Engineer: What is the starting design, and how does it sit?

Analyst: It is an antibody Fv against large ribosomal subunit protein eL20 from Candidatus Nanopusillus sp. Nothing here is measured: every structure and outcome is a computed prediction. Numbering runs sequentially along each chain.

Target: MDKKVFRIKGVIVKRKLLRPKIKKEGLPTYRRVVITFERELVAVNEKDALEKIYSLYGGIHRVKRFQIKIKEIKEVPIEEVKDLQLKKFLLAIQNGEI

Starting design: VH: QVQLVQSGAEVKKPGSSVKVSCKASGGSISEFLISWVRQAPGQGLEWMGWIFRFFIIDNYAQKFQGRVIITADESSNTAYMELNSLKSEDTAVYYCAKLKDKDEGDKNPYAFSGLAIWGQGTMVTVSS VL: DIVLTQTPLSLPVSLGDQASISCRSSQSLVSKSGKNRLHWYLQKPGQSPKLLIYKASNRFSGVPDRFSGSGSGTDFTLKISRVEAEDLGVYFCSQNIRGPLITFGAGTKLELK

Folding the sequences together gives this model.
Amino acid sequence: MDKKVFRIKGVIVKRKLLRPKIKKEGLPTYRRVVITFERELVAVNEKDALEKIYSLYGGIHRVKRFQIKIKEIKEVPIEEVKDLQLKKFLLAIQNGEI
Amino acid sequence: QVQLVQSGAEVKKPGSSVKVSCKASGGSISEFLISWVRQAPGQGLEWMGWIFRFFIIDNYAQKFQGRVIITADESSNTAYMELNSLKSEDTAVYYCAKLKDKDEGDKNPYAFSGLAIWGQGTMVTVSS
Amino acid sequence: DIVLTQTPLSLPVSLGDQASISCRSSQSLVSKSGKNRLHWYLQKPGQSPKLLIYKASNRFSGVPDRFSGSGSGTDFTLKISRVEAEDLGVYFCSQNIRGPLITFGAGTKLELK
């Protein structure tokens, strides 16, 4: 199976409740919070990589798919992988250690 | 100590699907490399695939590619194996198993070897 | 494809006998780090398999020292110095030299004469 490493960069756009002032009648106040992410993961193609990103952030961070904005997706060779834990795991596979 | 507890026996008709669960205790399922292995009555062991949720990686034996879906849910600490389009030949005991962690002294933290912890098995019977 | 051939397929013994089980691989199981990627399991009747020996010669935790593994490359042997009743069952070898792919031998049934 032709699995590849993809590096995905993007942002998650959230709304954070600001603490409303006590003793005043008023609506809750929210502000826009933008969280950048960069993640390396294994997938067979870009569509597969994106589905893994959506599942990761939707499941753990309770973010809706429209809140996740993909800025870049790029295939990277193992020697260029920045995630050292992932790189060590992939090398273990290549070396027959798993 | 790590334990894997599987869902109960199932009887299925040909053409249907089965989803077997494998609940982990004594550690996080996301940090385990979990394999699924089956054994038809009176037969040997057959590897189906594995999942390593930590890196969001799964892999399937070619025989099962397209019919098997292996997943893990971190919130319930449970791995799942779903086998679709069941045939009578799929009648077997299905096991989940965790790879042994590296030996002390191994420099690579992912130098796993051998299936050290096994679930109790789940009998799936496919009959017409 | 890596094929593991176990011999014998059935091994009748008396309690107290020495037993020897062979596993031969169609290809070398030596990894880049020099480790033999060959493992042994025992499946007792009605139970899940249990790991006995990993990387050809290392006893897993809790495995009695009457079990020993040896061999390298393509030829591997599991020996039981004195068979006890709890050792009866089916022994499987397995390999994982090609990354995540695991294959098993057909098994050797250790049974009473």
């Amino acid at each position: 199976m032709d699995k590849k490493v993809f590096r995905i960069k993007g942002v998650i756009v959230k709304r954070k409740l600001l603490r409303p002032k006590i003793k005043k009648e008023g609506l809750p106040t929210y502000r826009r919070v933008v969280i950048t992410f960069e993640r390396e993961l294994v997938a067979v193609n870009e569509k597969d990589a994106l589905e893994k990103i959506y599942s990761l952030y939707g499941g753990i961070h309770r973010v809706k798919r429209f809140q996740i904005k993909i800025k870049e997706i790029k295939e990277v060779p193992i020697e260029e992988v920045k995630d050292l834990q992932l790189k060590k795991f992939l090398l273990a596979i290549q070396n027959g250690e798993i | 100590q790590v334990q894997l507890v599987q869902s109960g026996a199932e009887v299925k008709k040909p053409g249907s699907s089965v989803k077997v669960s494998c609940k982990a205790s004594g550690g996080s399922i996301s940090e385990f490399l979990i394999s699924w292995v089956r054994q038809a009555p009176g037969q040997g062991l057959e590897w189906m695939g594995w999942i390593f949720r930590f890196f969001i990686i799964d892999n399937y034996a070619q025989k099962f590619q397209g019919r098997v879906i292996i997943t893990a849910d971190e919130s319930s600490n449970t791995a799942y194996m779903e086998l679709n389009s069941l045939k009578s030949e799929d009648t077997a005991v299905y096991y989940c198993a965790k790879l042994k962690d590296k030996d002390e002294g191994d420099k690579n933290p992912y130098a796993f070897s051998g299936l050290a912890i096994w679930g109790q098995g789940t009998m799936v019977t496919v009959s017409s | 494809d890596i094929v593991l051939t176990q011999t014998p397929l059935s091994l009748p013994v008396s309690l107290g006998d020495q037993a020897s089980i062979s596993c031969r691989s169609s290809q070398s199981l030596v990894s880049k780090s020099g480790k033999n990627r060959l493992h042994w399991y025992l499946q007792k009747p009605g139970q899940s398999p249990k790991l006995l020996i990993y990387k050809a010669s290392n006893r897993f935790s809790g495995v009695p020292d009457r079990f020993s593994g040896s061999g390298s490359g393509t030829d591997f042997t599991l020996k039981i110095s004195r068979v006890e009743a709890e050792d009866l069952g089916v022994y499987f070898c397995s390999q994982n030299i090609r990354g995540p792919l695991i294959t098993f031998g057909a098994g050797t049934k250790l049974e009473l004469k």

Heavy L33, W50, F52, F55, I57 and Y110 gather around F89, on a target helix. CDR-H2 also reaches target K3, V42 and K52, while the light chain and heavy F112 meet the target's tail, N95 to I98.

Engineer: Heavy I57 rests against target V42 and F89, and heavy A111 grazes E97. Is the heavy I57->D/A111->S variant predicted to bind more strongly?

Analyst: No, it appears to bind far more weakly, with no reliable pose. Burying a carboxylate against hydrophobic side chains is probably costly, though the serine may contribute.

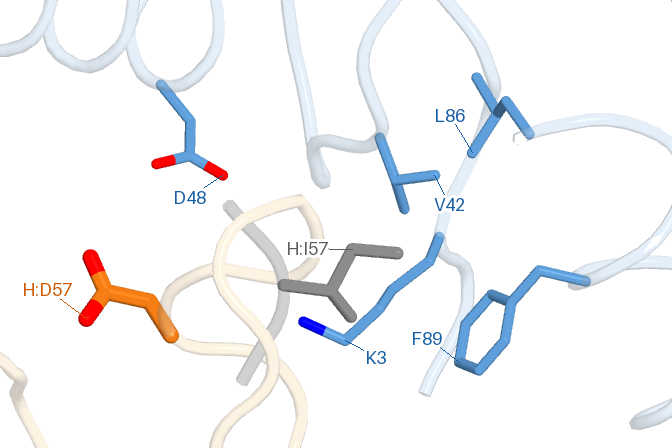
Heavy I57->D, laid onto the earlier pose near target V42, L86 and F89, with the old side chain gray, the new one orange and target residues blue. Throughout, dashed lines are the polar contacts of just the one model drawn; some don't hold up in repeat predictions, and the text doesn't count them.

Engineer: Light S33 hydrogen-bonds to target E97, and light I97 brushes G96. In which direction does light S33->Y/I97->T push predicted binding?

Analyst: Downward. The tyrosine lies against target N95 and E97 and bonds to N95, while the threonine finds no lasting contact. Heavy I56 also loses its backbone bond to target K52, so the whole Fv may be shifting.

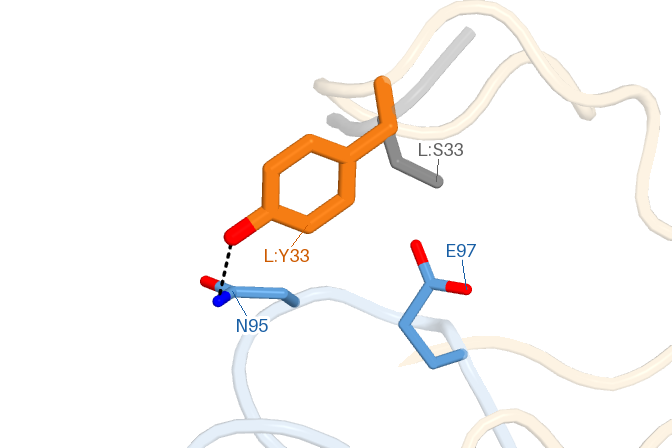
Light S33->Y beside target N95 and E97.

Engineer: Heavy N108 bonds to the backbone of target K88; light S31 touches G96 and bonds to E97. Does heavy N108->V/light S31->Y sacrifice predicted binding strength?

Analyst: Yes, a great deal, and the placement becomes uncertain. Valine cannot make the side-chain hydrogen bond, and tyrosine may crowd the target's tail. Either could be responsible.

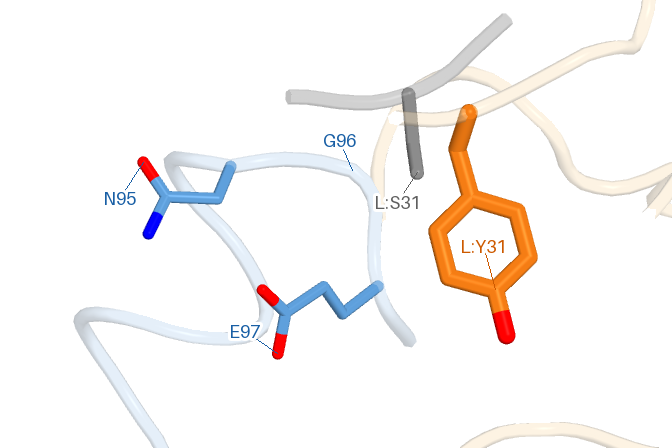
Light S31->Y near target N95, G96 and E97.

Engineer: Heavy P109 skims target K88, and heavy Y110 covers Q85, K88 and F89. Is heavy P109->I/Y110->G a predicted upgrade over the incumbent?

Analyst: No, it's a steep downgrade, without a trustworthy pose. Glycine removes a broad ring from the target helix, and the two substitutions together probably loosen CDR-H3.

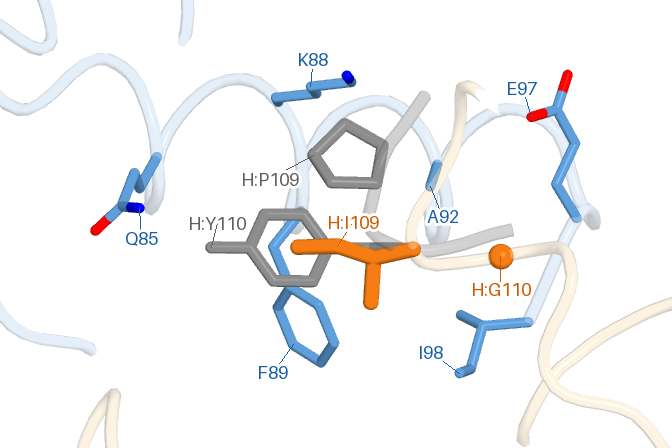
Heavy P109->I/Y110->G near target Q85, K88 and F89.

Engineer: Back to light S31, by target G96 and E97, along with light G99, which just reaches I93 and I98. What is the expected affinity change for light S31->R/G99->R?

Analyst: A decrease. Light R31 meets target N95 and bonds to its backbone instead of pairing with E97, and light R99 has no stable partner. Light K32 loses N95 as well. The long side chains may not fit here.

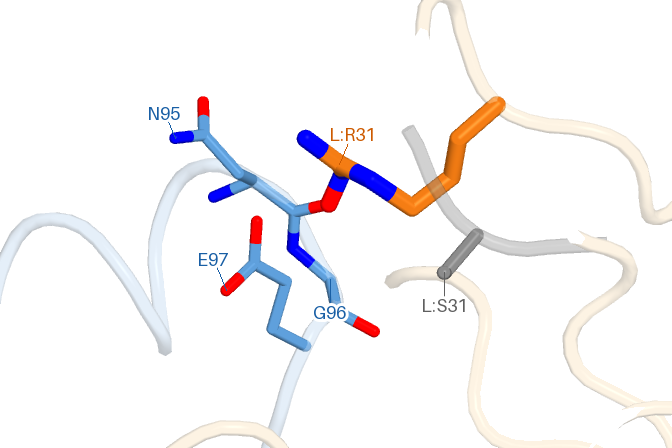
Light S31->R beside target N95, G96 and E97.

Engineer: Heavy I57->D/Y110->F changes the residue against target V42 and F89 and the ring over Q85, K88 and F89. Is it predicted to bind more strongly?

Analyst: No, far more weakly, with no dependable placement. Both variants carrying this aspartate fare alike, which makes it the likelier cause and leaves the value of the tyrosine's hydroxyl unknown.

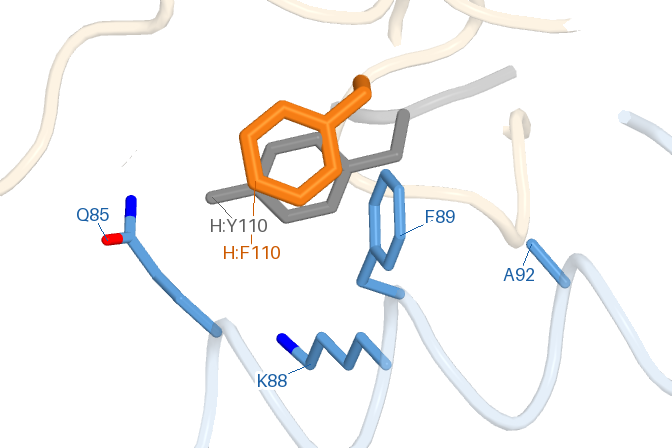
Heavy Y110->F near target Q85, K88, F89 and A92.

Engineer: Heavy D58 has a salt bridge and a backbone bond with target K3. Light R37 lies along G96 to I98, bonding to the backbone of G96 and E97. Which way does heavy D58->L/light R37->Q push modelled binding?

Analyst: Nowhere; it stays about level, and the starting design remains the incumbent. Leucine keeps the backbone bond, while glutamine keeps the bond to G96 and still touches E97. The salt bridge seems dispensable, unless the glutamine offsets its loss.

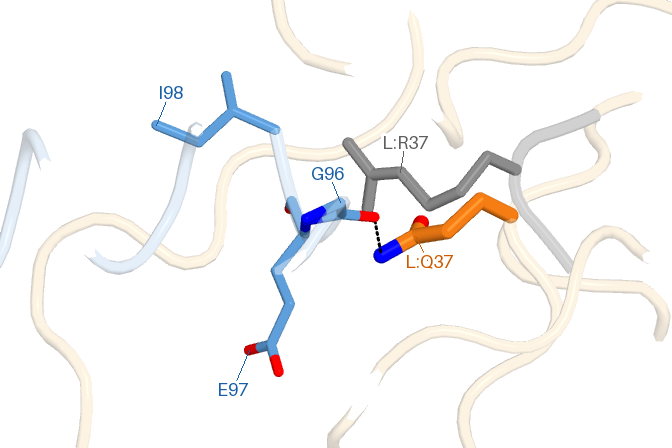
Light R37->Q beside target G96, E97 and I98.

Engineer: Heavy I57 sits on target V42 and F89, and heavy F112 on I98. Does heavy I57->M/F112->Y sacrifice predicted strength?

Analyst: No, strength improves, and this becomes the incumbent. Methionine keeps both contacts and adds target L90, while tyrosine stays on I98. A longer, flexible hydrophobic side chain plausibly fills that patch better, though the credit belongs to the pair.

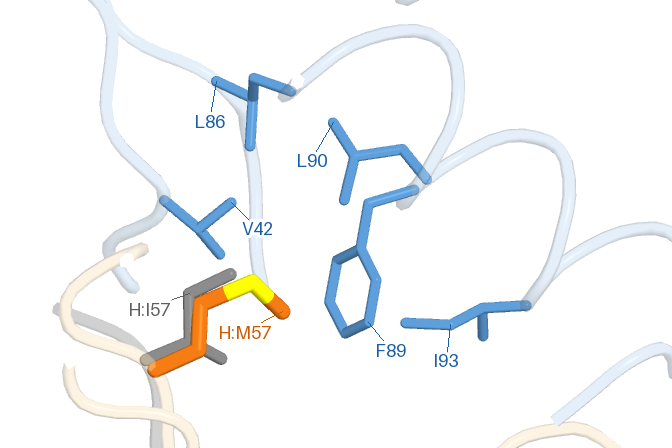
Heavy I57->M among target V42, F89 and L90.

Engineer: Now heavy Y112 rests on target I98, and light R37 bonds to the backbone of G96, E97 and I98. Is heavy Y112->R/light R37->Q an upgrade for predicted binding?

Analyst: Yes, it's an upgrade, and both substitutions carry forward. Heavy R112 still touches target I98 and makes a backbone-to-backbone bond with E97, while light Q37 only grazes the tail. Heavy N108 regains its bond to target K88, though heavy M57 loses L90. Moving the positive charge between chains may let the acidic tail settle against CDR-H3.

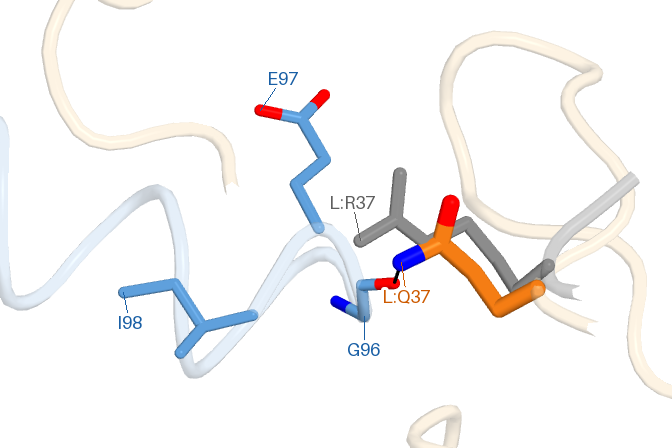
Light R37->Q near target G96, E97 and I98.

Engineer: Heavy N108 now lies against target K88 and bonds to its backbone, and light Q37 skims the tail. What affinity change is expected for heavy N108->Y/light Q37->N?

Analyst: A large decrease, with no convincing pose. As with valine earlier, losing the asparagine accompanies a collapse. That suggests its small polar side chain suits the target helix, but both variants carry a second substitution.

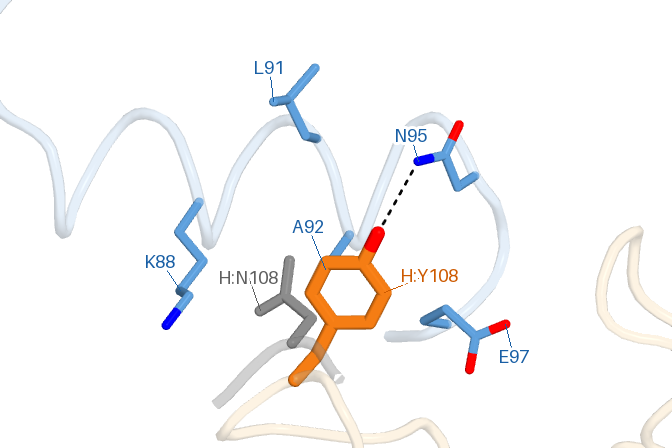
Heavy N108->Y near target K88, L91 and A92.

Engineer: Heavy I56 contacts target K52 and L56, and light P100 brushes I93. Is heavy I56->L/light P100->A predicted to bind more strongly?

Analyst: Yes, it appears to, making it the new incumbent. The leucine forms a backbone bond with target K52. Light A100 touches target I98, and both it and light G99 bond to that residue backbone to backbone, while light S33 and N96 lose their bonds to the tail. Replacing proline frees a backbone NH, which may explain the new grip, although the leucine could share the credit.

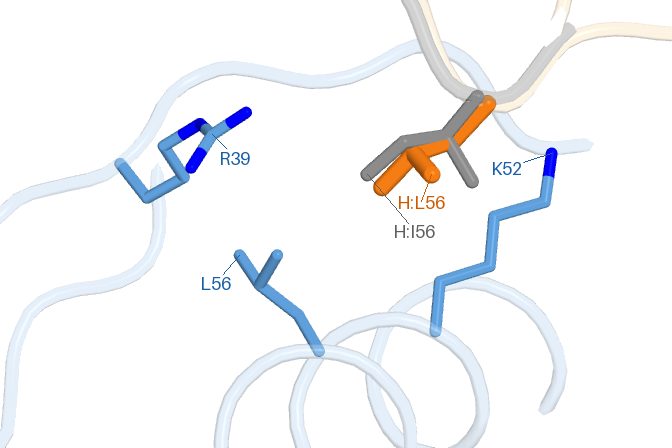
Heavy I56->L near target R39, K52 and L56.

Engineer: Heavy F55 spans target Q85, L86 and F89, and heavy P109 now leans on K88. Where does heavy F55->A/P109->A push predicted binding?

Analyst: Sharply downward. Heavy A55 reaches only target F89, and heavy A109 hardly meets K88. Both shrink the surface against the helix, which probably explains the drop.

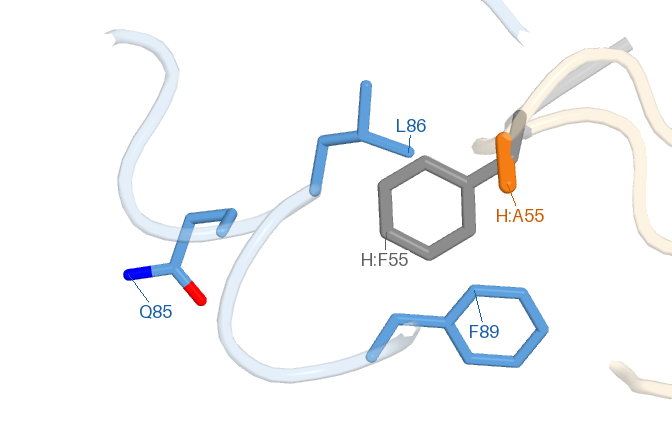
Heavy F55->A beside target Q85, L86 and F89.

Engineer: Heavy L33 now contacts target I98, and heavy A111 grazes E97. Does heavy L33->I/A111->N sacrifice modelled strength?

Analyst: No, strength is roughly preserved, and the incumbent stays. Isoleucine keeps target I98 and asparagine settles against E97, but heavy R112 loses its hold on both. The gains and losses seem to cancel.

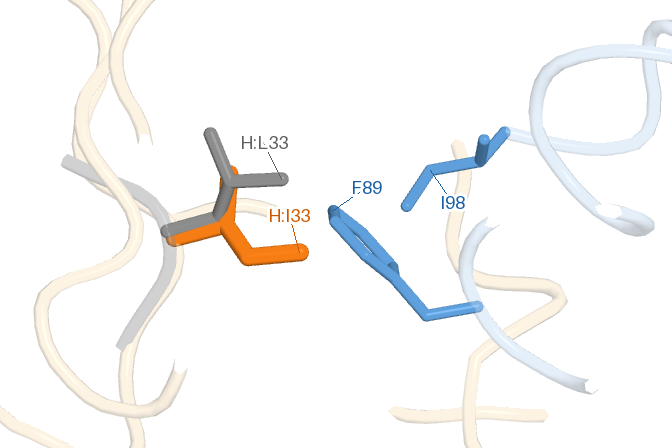
Heavy L33->I near target F89 and I98.

Engineer: Heavy F52 sits against target F89, and light Q37 is at the fringe of the tail. Is heavy F52->I/light Q37->F a predicted upgrade?

Analyst: No, it's a major downgrade. Isoleucine still meets target F89, but the new phenylalanine finds no consistent contact. Heavy N108 and Y110 lose their hydrogen bonds to target K88 and Q85. Losing ring-to-ring contact or adding bulk by the tail could each unseat CDR-H3.

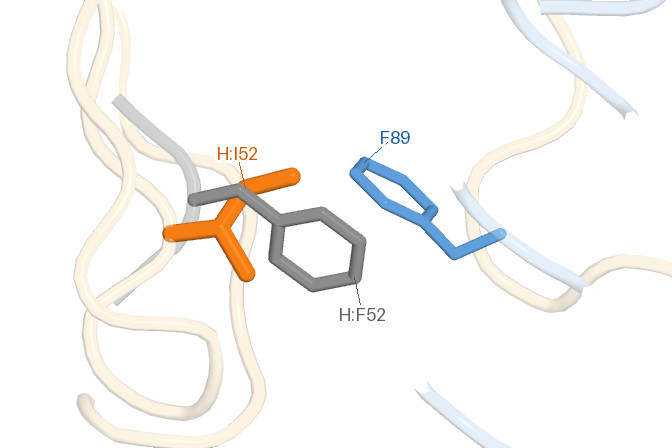
Heavy F52->I beside target F89.

Engineer: Take heavy F55 again, across target Q85, L86 and F89, with light Q37 near the tail. What is the expected affinity change for heavy F55->T/light Q37->T?

Analyst: A large decrease. Heavy T55, like alanine, keeps only target F89, and light T37 just brushes G96. The backbone bonds from heavy L56 to target K52 and light G99 to target I98 also go. A small residue at heavy 55 probably leaves too much helix uncovered.

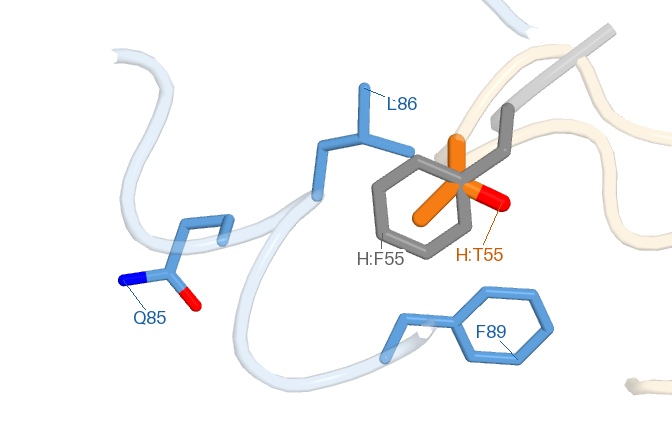
Heavy F55->T beside target Q85, L86 and F89.

Engineer: Heavy L33->W/F55->H changes the leucine on target I98 and that same ring on the helix. Is it predicted to bind more strongly?

Analyst: No, more weakly, though the drop is smaller than in the alanine and threonine variants. Histidine keeps target Q85, L86 and F89, and tryptophan reaches F89, I93 and I98, but light G99 loses its bond to I98. Broader contact need not mean better fit: histidine may be too polar, or tryptophan may nudge the tail.

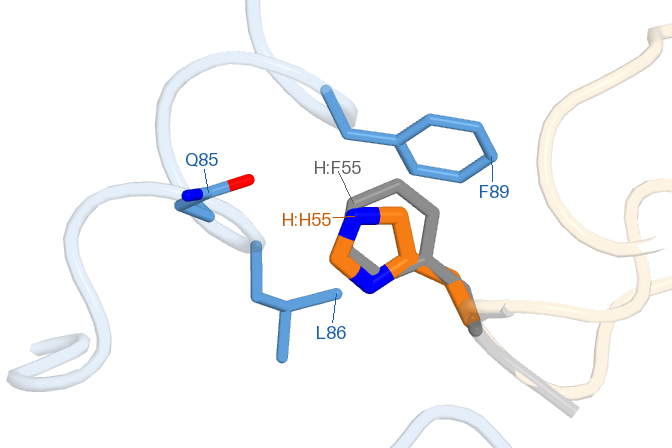
Heavy F55->H beside target Q85, L86 and F89.

Engineer: Heavy L56 has its backbone bond to target K52, and light S31 touches G96. In which direction does heavy L56->F/light S31->N push predicted binding?

Analyst: Downward. Phenylalanine contacts target L56 but gives up the K52 bond. Asparagine adds a bond to the backbone of target G96, and light S33 regains E97. The lost K52 bond may matter, but the contacts don't clearly explain the result.

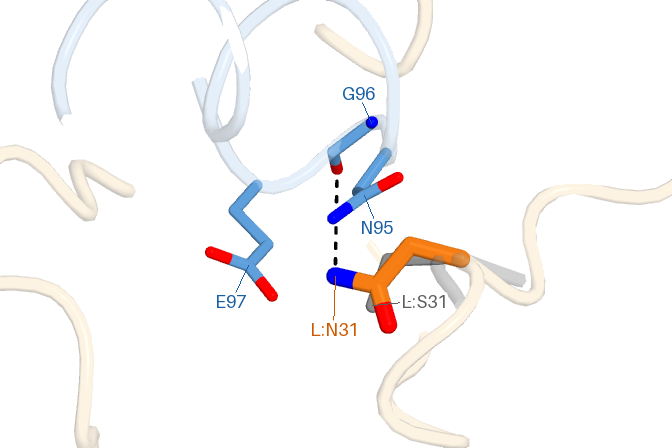
Light S31->N beside target N95, G96 and E97.

Engineer: Which design comes out best overall?

Analyst: The one carrying heavy I56->L/I57->M/F112->R and light R37->Q/P100->A. It is predicted to bind far better than the start, and its interface is modelled with confidence.

Final design: VH: QVQLVQSGAEVKKPGSSVKVSCKASGGSISEFLISWVRQAPGQGLEWMGWIFRFFLMDNYAQKFQGRVIITADESSNTAYMELNSLKSEDTAVYYCAKLKDKDEGDKNPYARSGLAIWGQGTMVTVSS VL: DIVLTQTPLSLPVSLGDQASISCRSSQSLVSKSGKNQLHWYLQKPGQSPKLLIYKASNRFSGVPDRFSGSGSGTDFTLKISRVEAEDLGVYFCSQNIRGALITFGAGTKLELK

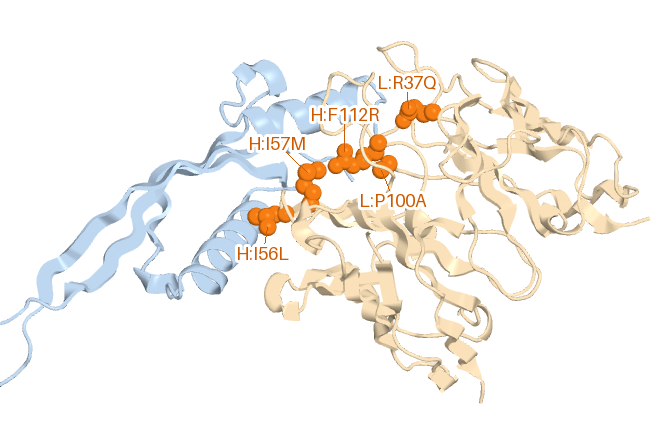
The whole final complex, with the target pale blue, the binder pale orange and side chains that differ from the start as orange spheres.

Engineer: So what does this target want from a binder?

Analyst: The predictions favor hydrophobic cover around target F89: phenylalanines at heavy 52 and 55, tyrosine at heavy 110, and methionine at heavy 57 reaching to target V42. Around that core, they favor asparagine at heavy 108 and proline at heavy 109 by target K88, and leucine at heavy 56 with its backbone bond to K52.

The target's tail is best held largely through backbone bonds, from heavy R112 to E97 and from light G99 and A100 to I98, with glutamine at light 37 and a small serine at light 31. The salt bridge to target K3 looks optional.

The predictions argue against aspartate at heavy 57, small residues at heavy 55 or 110, replacing heavy N108, and bulky side chains at light 31, 33 or 99. Since every substitution comes paired with another, the patterns that recur across variants are the firmest guide.